A binder for the bacterial potassium-efflux ancillary protein KefG faces a surface where acidic, basic and greasy side chains lie close together across loops, strands and helices. Covering a charged group strips away its water, a cost that a well-placed partner has to repay. The binder here is an antibody Fv, with residues numbered sequentially along each chain rather than by an antibody scheme.

KefG target: MSFVLVVFVHPAVRRSRLNRSLRDAVRDLEGVRVHDLYETYPDFFIDVAAEQAVLREAGALVVQHPIYWYSCPALLKEWFDLVWQQGFAFGPGERALAGKPWVSAVSTGSQPGAYHPEGLHRFTLEEILRPFEATARLCGMTWQDPFVTHDAVGVSAEVVREIGQAYRRRLEALRDALKGP

Starting Fv: VH: DVQLQESGPSLVKPSQTLSLTCSVTGDSSIYDGWSWIRKFPGNRLEYMGFVRYDGRTRYNPSLKSRISITRDTSKNQYYLDLNSVTTEDTATYYCANLSKPYWGQGTLVTVSA VL: DIVLTQSPATLSVTPGNSVSLSCRASQSVSQYLHWYQQKSHESPRLLIKYAFQRISGIPSRFSGSGSGTDFTLSINSVETEDFGMYFCQQSKELPLTFGGGTKLEIK

Every structure and binding change below is computed, not measured. Each mutant is built on and compared with the parent, meaning the best design so far.

Light-chain p.Ser30Asn in CDR-L1, with p.Ser91Tyr and p.Leu96Tyr in CDR-L3: keep or toss? The starting Fv has no reliable placement on KefG, so the old residues have no assignable contacts.

Prediction: Toss; binding worsens. The mutant cannot be placed reliably either, leaving no contacts to explain the loss.

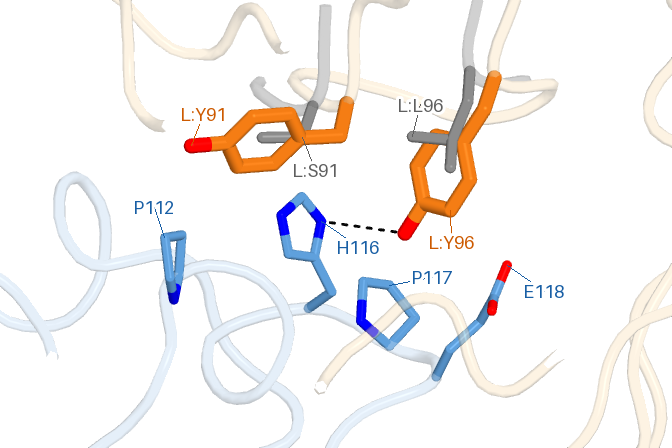
Light-chain p.Leu96Tyr and p.Ser91Tyr, with old side chains in gray, new ones in orange, and target Pro112, His116, Pro117 and Glu118 in blue. Throughout, dashed lines are the polar contacts of just the one model drawn; the text counts only contacts that most of the models share.

Does light-chain p.Ser91Tyr alone hurt binding? It swaps a small hydroxyl side chain, whose partners are unknown, for a large aromatic one.

Prediction: Yes, it hurts binding. The pose remains uncertain, and the starting Fv stays the parent.

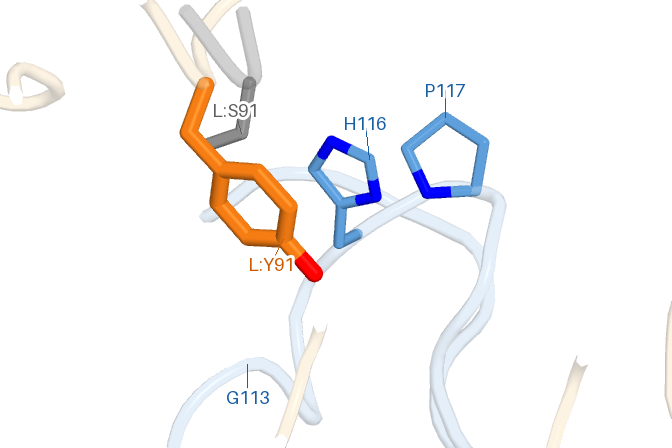
Light-chain p.Ser91Tyr with target Gly113, His116 and Pro117.

What do heavy-chain p.Lys100Tyr in CDR-H3 and light-chain p.Ser30Gly do to the interaction? Neither old residue has a dependable contact.

Prediction: They tighten it, and both are carried forward. A credible pose emerges, with heavy-chain Tyr100 against target Pro112 and light-chain Gly30 grazing target Glu126. Aromatic rings sit well on proline, which may help, but the two substitutions' effects cannot be separated.

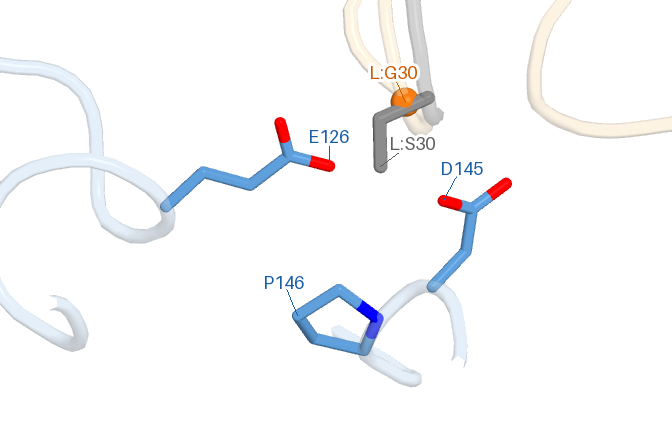
Light-chain p.Ser30Gly with target Glu126, Asp145 and Pro146.

Is the light-chain p.Gln53Met mutant a poorer binder than the parent? This CDR-L2 glutamine rests on target Thr149 and hydrogen-bonds to the backbone of target His150.

Prediction: Yes, a far poorer binder, with no trustworthy pose. Methionine has similar reach but lacks the amide, so losing the backbone hydrogen bond is a likely cause.

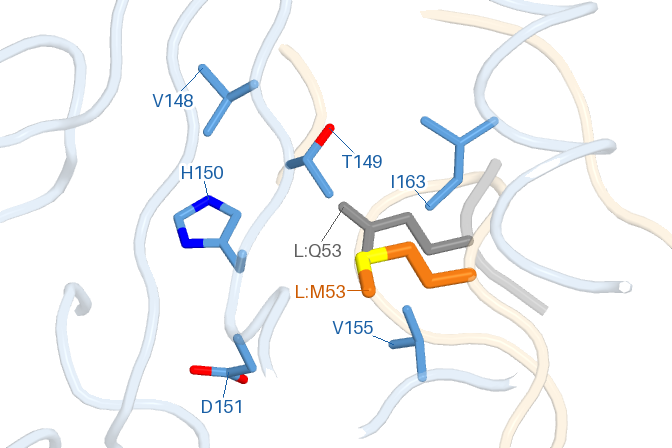
Light-chain p.Gln53Met with target residues including Thr149, His150 and Ile163.

Light-chain p.Ser91Tyr plus p.Leu96Tyr: keep or toss? In this parent, the serine lies against target His116 and the leucine against target Glu118.

Prediction: Toss; binding worsens sharply. The Fv loses its defined placement, perhaps because this arrangement of the interface cannot accommodate the added rings.

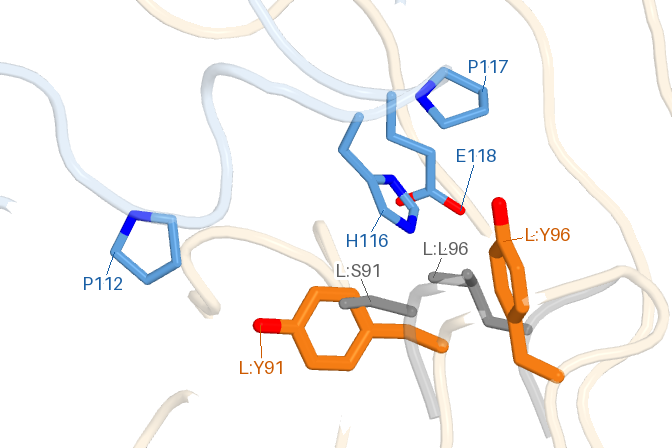
Light-chain p.Ser91Tyr and p.Leu96Tyr with target Pro112, His116, Pro117 and Glu118.

Does light-chain p.Leu96Tyr hurt on its own? Only the leucine touching target Glu118 changes.

Prediction: Yes, it hurts binding badly. No convincing pose survives, so a poor fit for the larger side chain in this parent is only a guess.

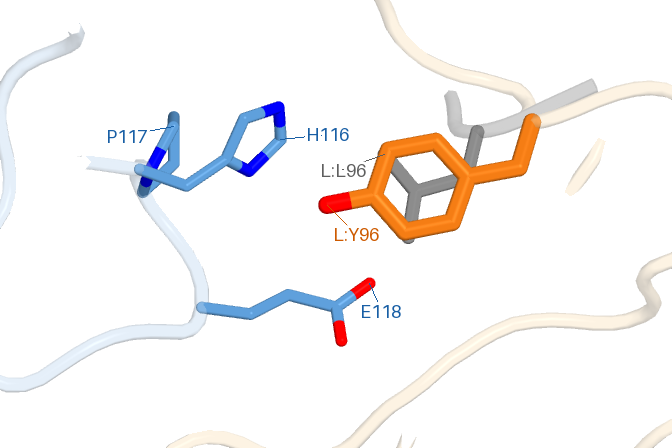
Light-chain p.Leu96Tyr with target His116, Pro117 and Glu118.

What does light-chain p.Ser91Tyr alone do to this parent's interaction? It replaces the serine resting on target His116.

Prediction: It loosens the interaction, and the pose becomes uncertain. Neither tyrosine suits this parent, singly or together.

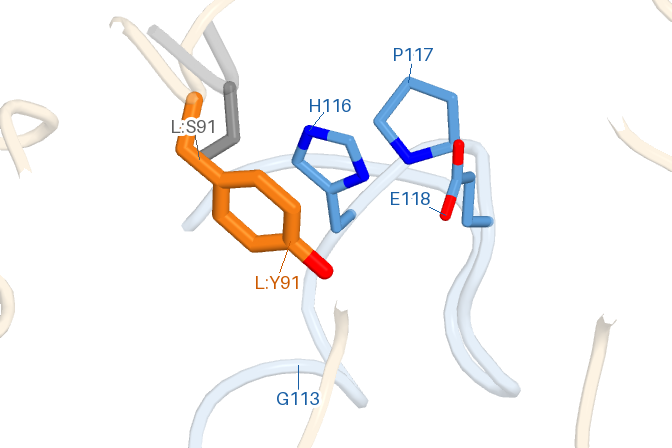
Light-chain p.Ser91Tyr with target Gly113, His116, Pro117 and Glu118.

Is a mutant combining heavy-chain p.Arg58Tyr and light-chain p.Leu96Tyr a poorer binder than the parent? The arginine, in CDR-H2, sits near the like charge of target Arg122, while the leucine touches target Glu118.

Prediction: No, it is a better binder, and becomes the parent. Light-chain Tyr96 lies against target Glu118 and hydrogen-bonds to it, while heavy-chain Tyr58 makes no lasting contact. Heavy-chain Phe50 and Arg52 settle onto target Pro117 and Glu118, respectively, and heavy-chain Ser35 and Tyr47 give up their hydrogen bonds to that glutamate.

Since light-chain p.Leu96Tyr fares badly alone, the heavy-chain substitution is what makes it acceptable. Relieving repulsion plausibly lets the target loop sit differently, where a tyrosine hydroxyl can reach the carboxylate.

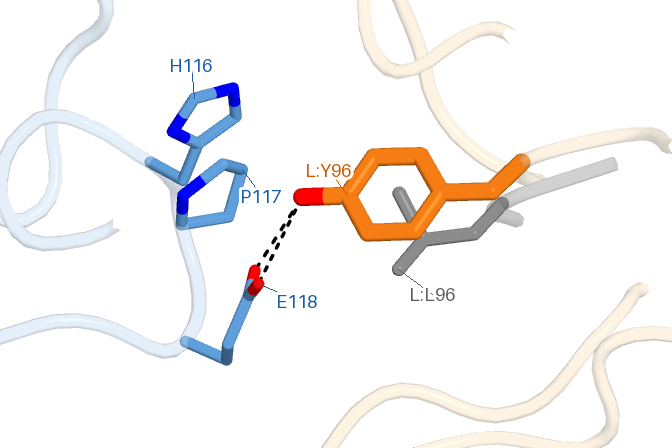
Light-chain p.Leu96Tyr beside target His116, Pro117 and Glu118.

Heavy-chain p.Gly33Tyr in CDR-H1 with light-chain p.Gly30Ala: keep or toss? The heavy-chain glycine brushes target Glu118, and the light-chain glycine just reaches target Glu126 and Asp145.

Prediction: Toss; binding worsens greatly, and the pose is no longer dependable. A ring in place of glycine could crowd target Glu118, though the alanine may share the blame.

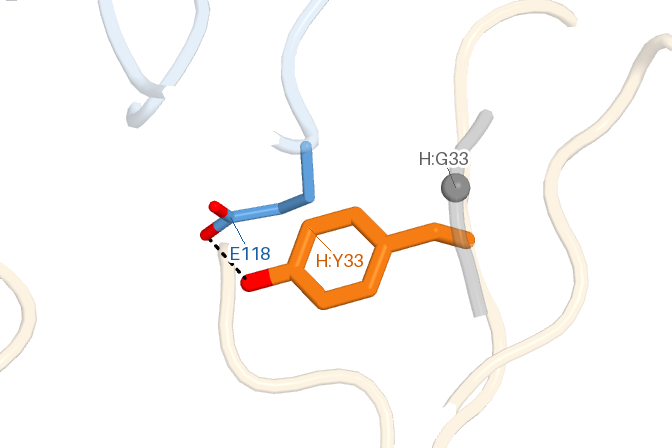
Heavy-chain p.Gly33Tyr with target Glu118.

Does light-chain p.Ser91Tyr hurt the current parent's binding? The serine now hydrogen-bonds to target His116 through both its backbone and its side chain.

Prediction: No, it helps greatly, and is carried forward. Light-chain Tyr91 keeps the backbone bond, nestles against target Gly113 and His116, and hydrogen-bonds to target Glu118. Heavy-chain Gly33 gains a backbone-to-backbone bond with that glutamate, and heavy-chain Ser99 bonds to the backbone of target Gly113.

The ring probably fills space while giving the carboxylate another partner, but context matters. This design differs from the rejected mutant that added only the two light-chain tyrosines by nothing more than heavy-chain p.Arg58Tyr.

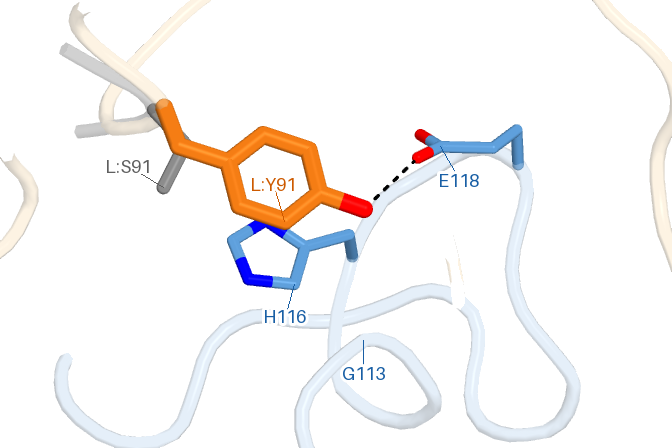
Light-chain p.Ser91Tyr with target Gly113, His116 and Glu118.

What do heavy-chain p.Leu98Gly and light-chain p.Gly30Asn do to the interaction? The CDR-H3 leucine only skims target Gly113 and Glu118, and the glycine has no persistent contact.

Prediction: They loosen it severely. Heavy-chain Gly98 still skims the target loop, and light-chain Asn30 meets target Asp145, but heavy-chain Ser99 loses its packing and side-chain hydrogen bond with target Gly113. The leucine may brace CDR-H3 in a way flexible glycine cannot, although it is not changed in isolation.

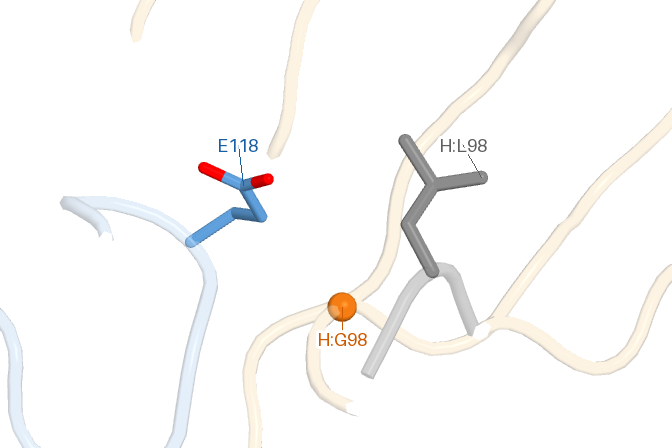
Heavy-chain p.Leu98Gly with target Glu118.

Is the heavy-chain p.Ser29Ile mutant a poorer binder than the parent? This CDR-H1 serine has no regular partner on KefG.

Prediction: Yes, a poorer binder. Isoleucine finds no partner either, so the effect is probably indirect. Despite new hydrogen bonds elsewhere, heavy-chain Arg52 loses its bond to the backbone of target Gly119 and comes near the positive charge of target Arg122.

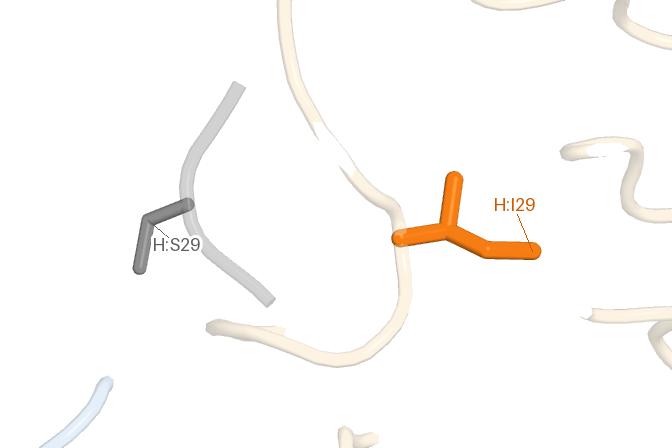
Heavy-chain p.Ser29Ile, with the old binder overlaid on the new pose and no target residue near enough to draw.

Heavy-chain p.Ser99Lys with light-chain p.Tyr91Lys: keep or toss? The serine touches target Gly113 and hydrogen-bonds to its backbone; the tyrosine engages target Gly113, His116 and Glu118.

Prediction: Toss; binding worsens drastically, leaving no credible pose. Lysine near a glutamate can form a salt bridge, but these long, charged side chains probably cannot reproduce the close fit of serine and tyrosine. Either substitution could be responsible.

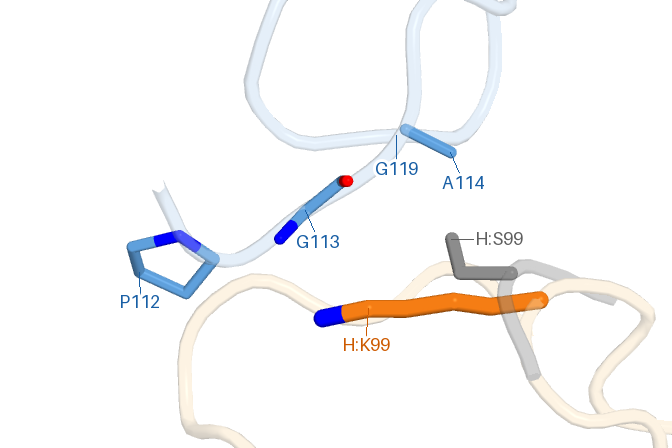
Heavy-chain p.Ser99Lys with target Pro112, Gly113, Ala114 and Gly119.

Does combining heavy-chain p.Tyr100Arg with light-chain p.Gly30Asn and p.Lys92Arg hurt binding? The tyrosine leans on target Gln111, the glycine has no stable partner, and the CDR-L3 lysine forms a salt bridge with target Glu126.

Prediction: No, it helps, and all three are kept. Light-chain Asn30 contacts target Asp145 and hydrogen-bonds to the backbone of target Pro146, light-chain Arg92 preserves the salt bridge, and heavy-chain Arg100 only grazes target Pro112. Light-chain Tyr32 and Gln53 gain hydrogen bonds to target His150. These additions may outweigh contacts lost at target Pro112 and Gly113, though no single substitution can claim the credit.

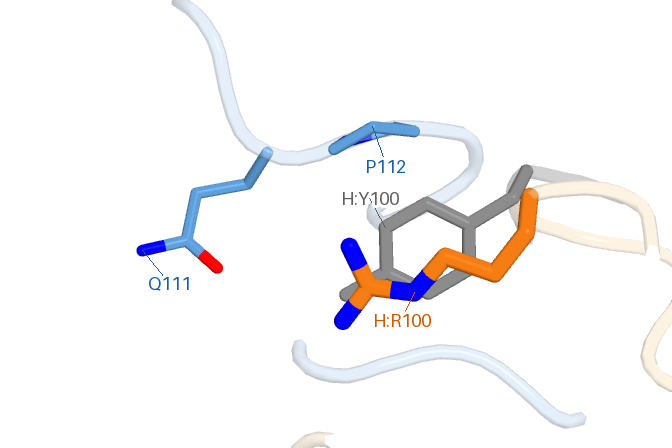
Heavy-chain p.Tyr100Arg with target Gln111 and Pro112.

What do heavy-chain p.Asp32Gly and p.Pro101Gly do to the interaction? The CDR-H1 aspartate lightly touches target Glu118, while the CDR-H3 proline has no consistent contact.

Prediction: They loosen it. The contacts are essentially unchanged and do not explain the loss; extra loop flexibility is one possibility.

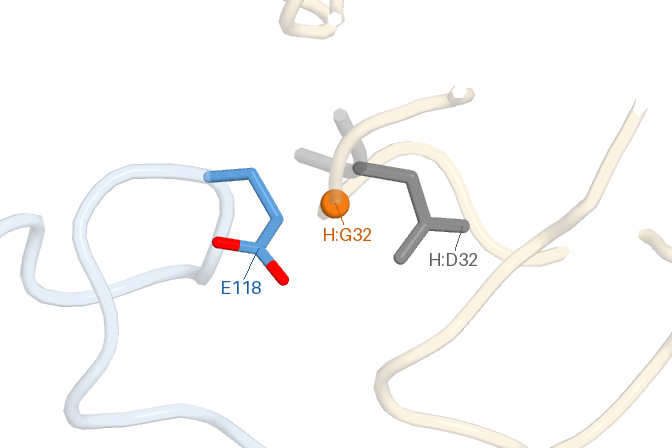
Heavy-chain p.Asp32Gly with target Glu118.

The best design overall carries heavy-chain p.Arg58Tyr and p.Lys100Arg, with light-chain p.Ser30Asn, p.Ser91Tyr, p.Lys92Arg and p.Leu96Tyr. It has a confidently modelled interface and is predicted to bind far better than the starting Fv.

Final Fv: VH: DVQLQESGPSLVKPSQTLSLTCSVTGDSSIYDGWSWIRKFPGNRLEYMGFVRYDGRTYYNPSLKSRISITRDTSKNQYYLDLNSVTTEDTATYYCANLSRPYWGQGTLVTVSA VL: DIVLTQSPATLSVTPGNSVSLSCRASQSVNQYLHWYQQKSHESPRLLIKYAFQRISGIPSRFSGSGSGTDFTLSINSVETEDFGMYFCQQYRELPYTFGGGTKLEIK

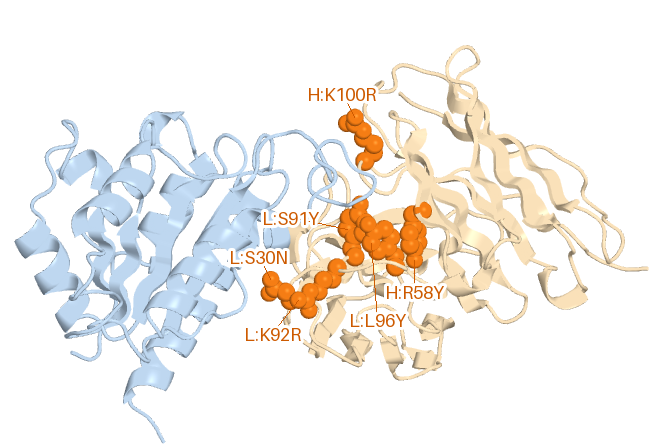
The final complex, with KefG in pale blue, the Fv in pale orange, and side chains that differ from the start as orange spheres.

What does KefG want from a binder? Above all, the predictions favor a close fit around the target loop holding His116, Pro117 and Glu118. Light-chain Tyr91 and Tyr96 supply rings for packing and hydroxyls for the glutamate, a pairing that pays off here only with tyrosine replacing heavy-chain Arg58. Heavy-chain Phe50 and Arg52 press on the same loop, with small heavy-chain Gly33 and Ser99 close against its backbone.

Along target residues 145 to 150, the favored design offers amides to the backbone through light-chain Asn30, Gln31 and Gln53. Aromatic light-chain Phe52 covers target Phe147, Ile163 and Ala166. Positive side chains meet the acids: light-chain Lys49 pairs with target Asp151, light-chain Arg54 with target Glu158 and Glu162, and light-chain Arg92 with target Glu126. Most of these roles are read from the modelled complex rather than tested singly.

The predictions disfavor methionine in place of the amide at light-chain position 53 and isoleucine at heavy-chain position 29. Combined substitutions also suggest avoiding bulk at heavy-chain position 33, lysines against the central loop, and extra glycines in the heavy-chain loops. Less positive charge near target Arg122 appears preferable, although heavy-chain Arg52 and Arg56 remain beside it. Finally, a substitution rejected in one parent can be favored once its surroundings change.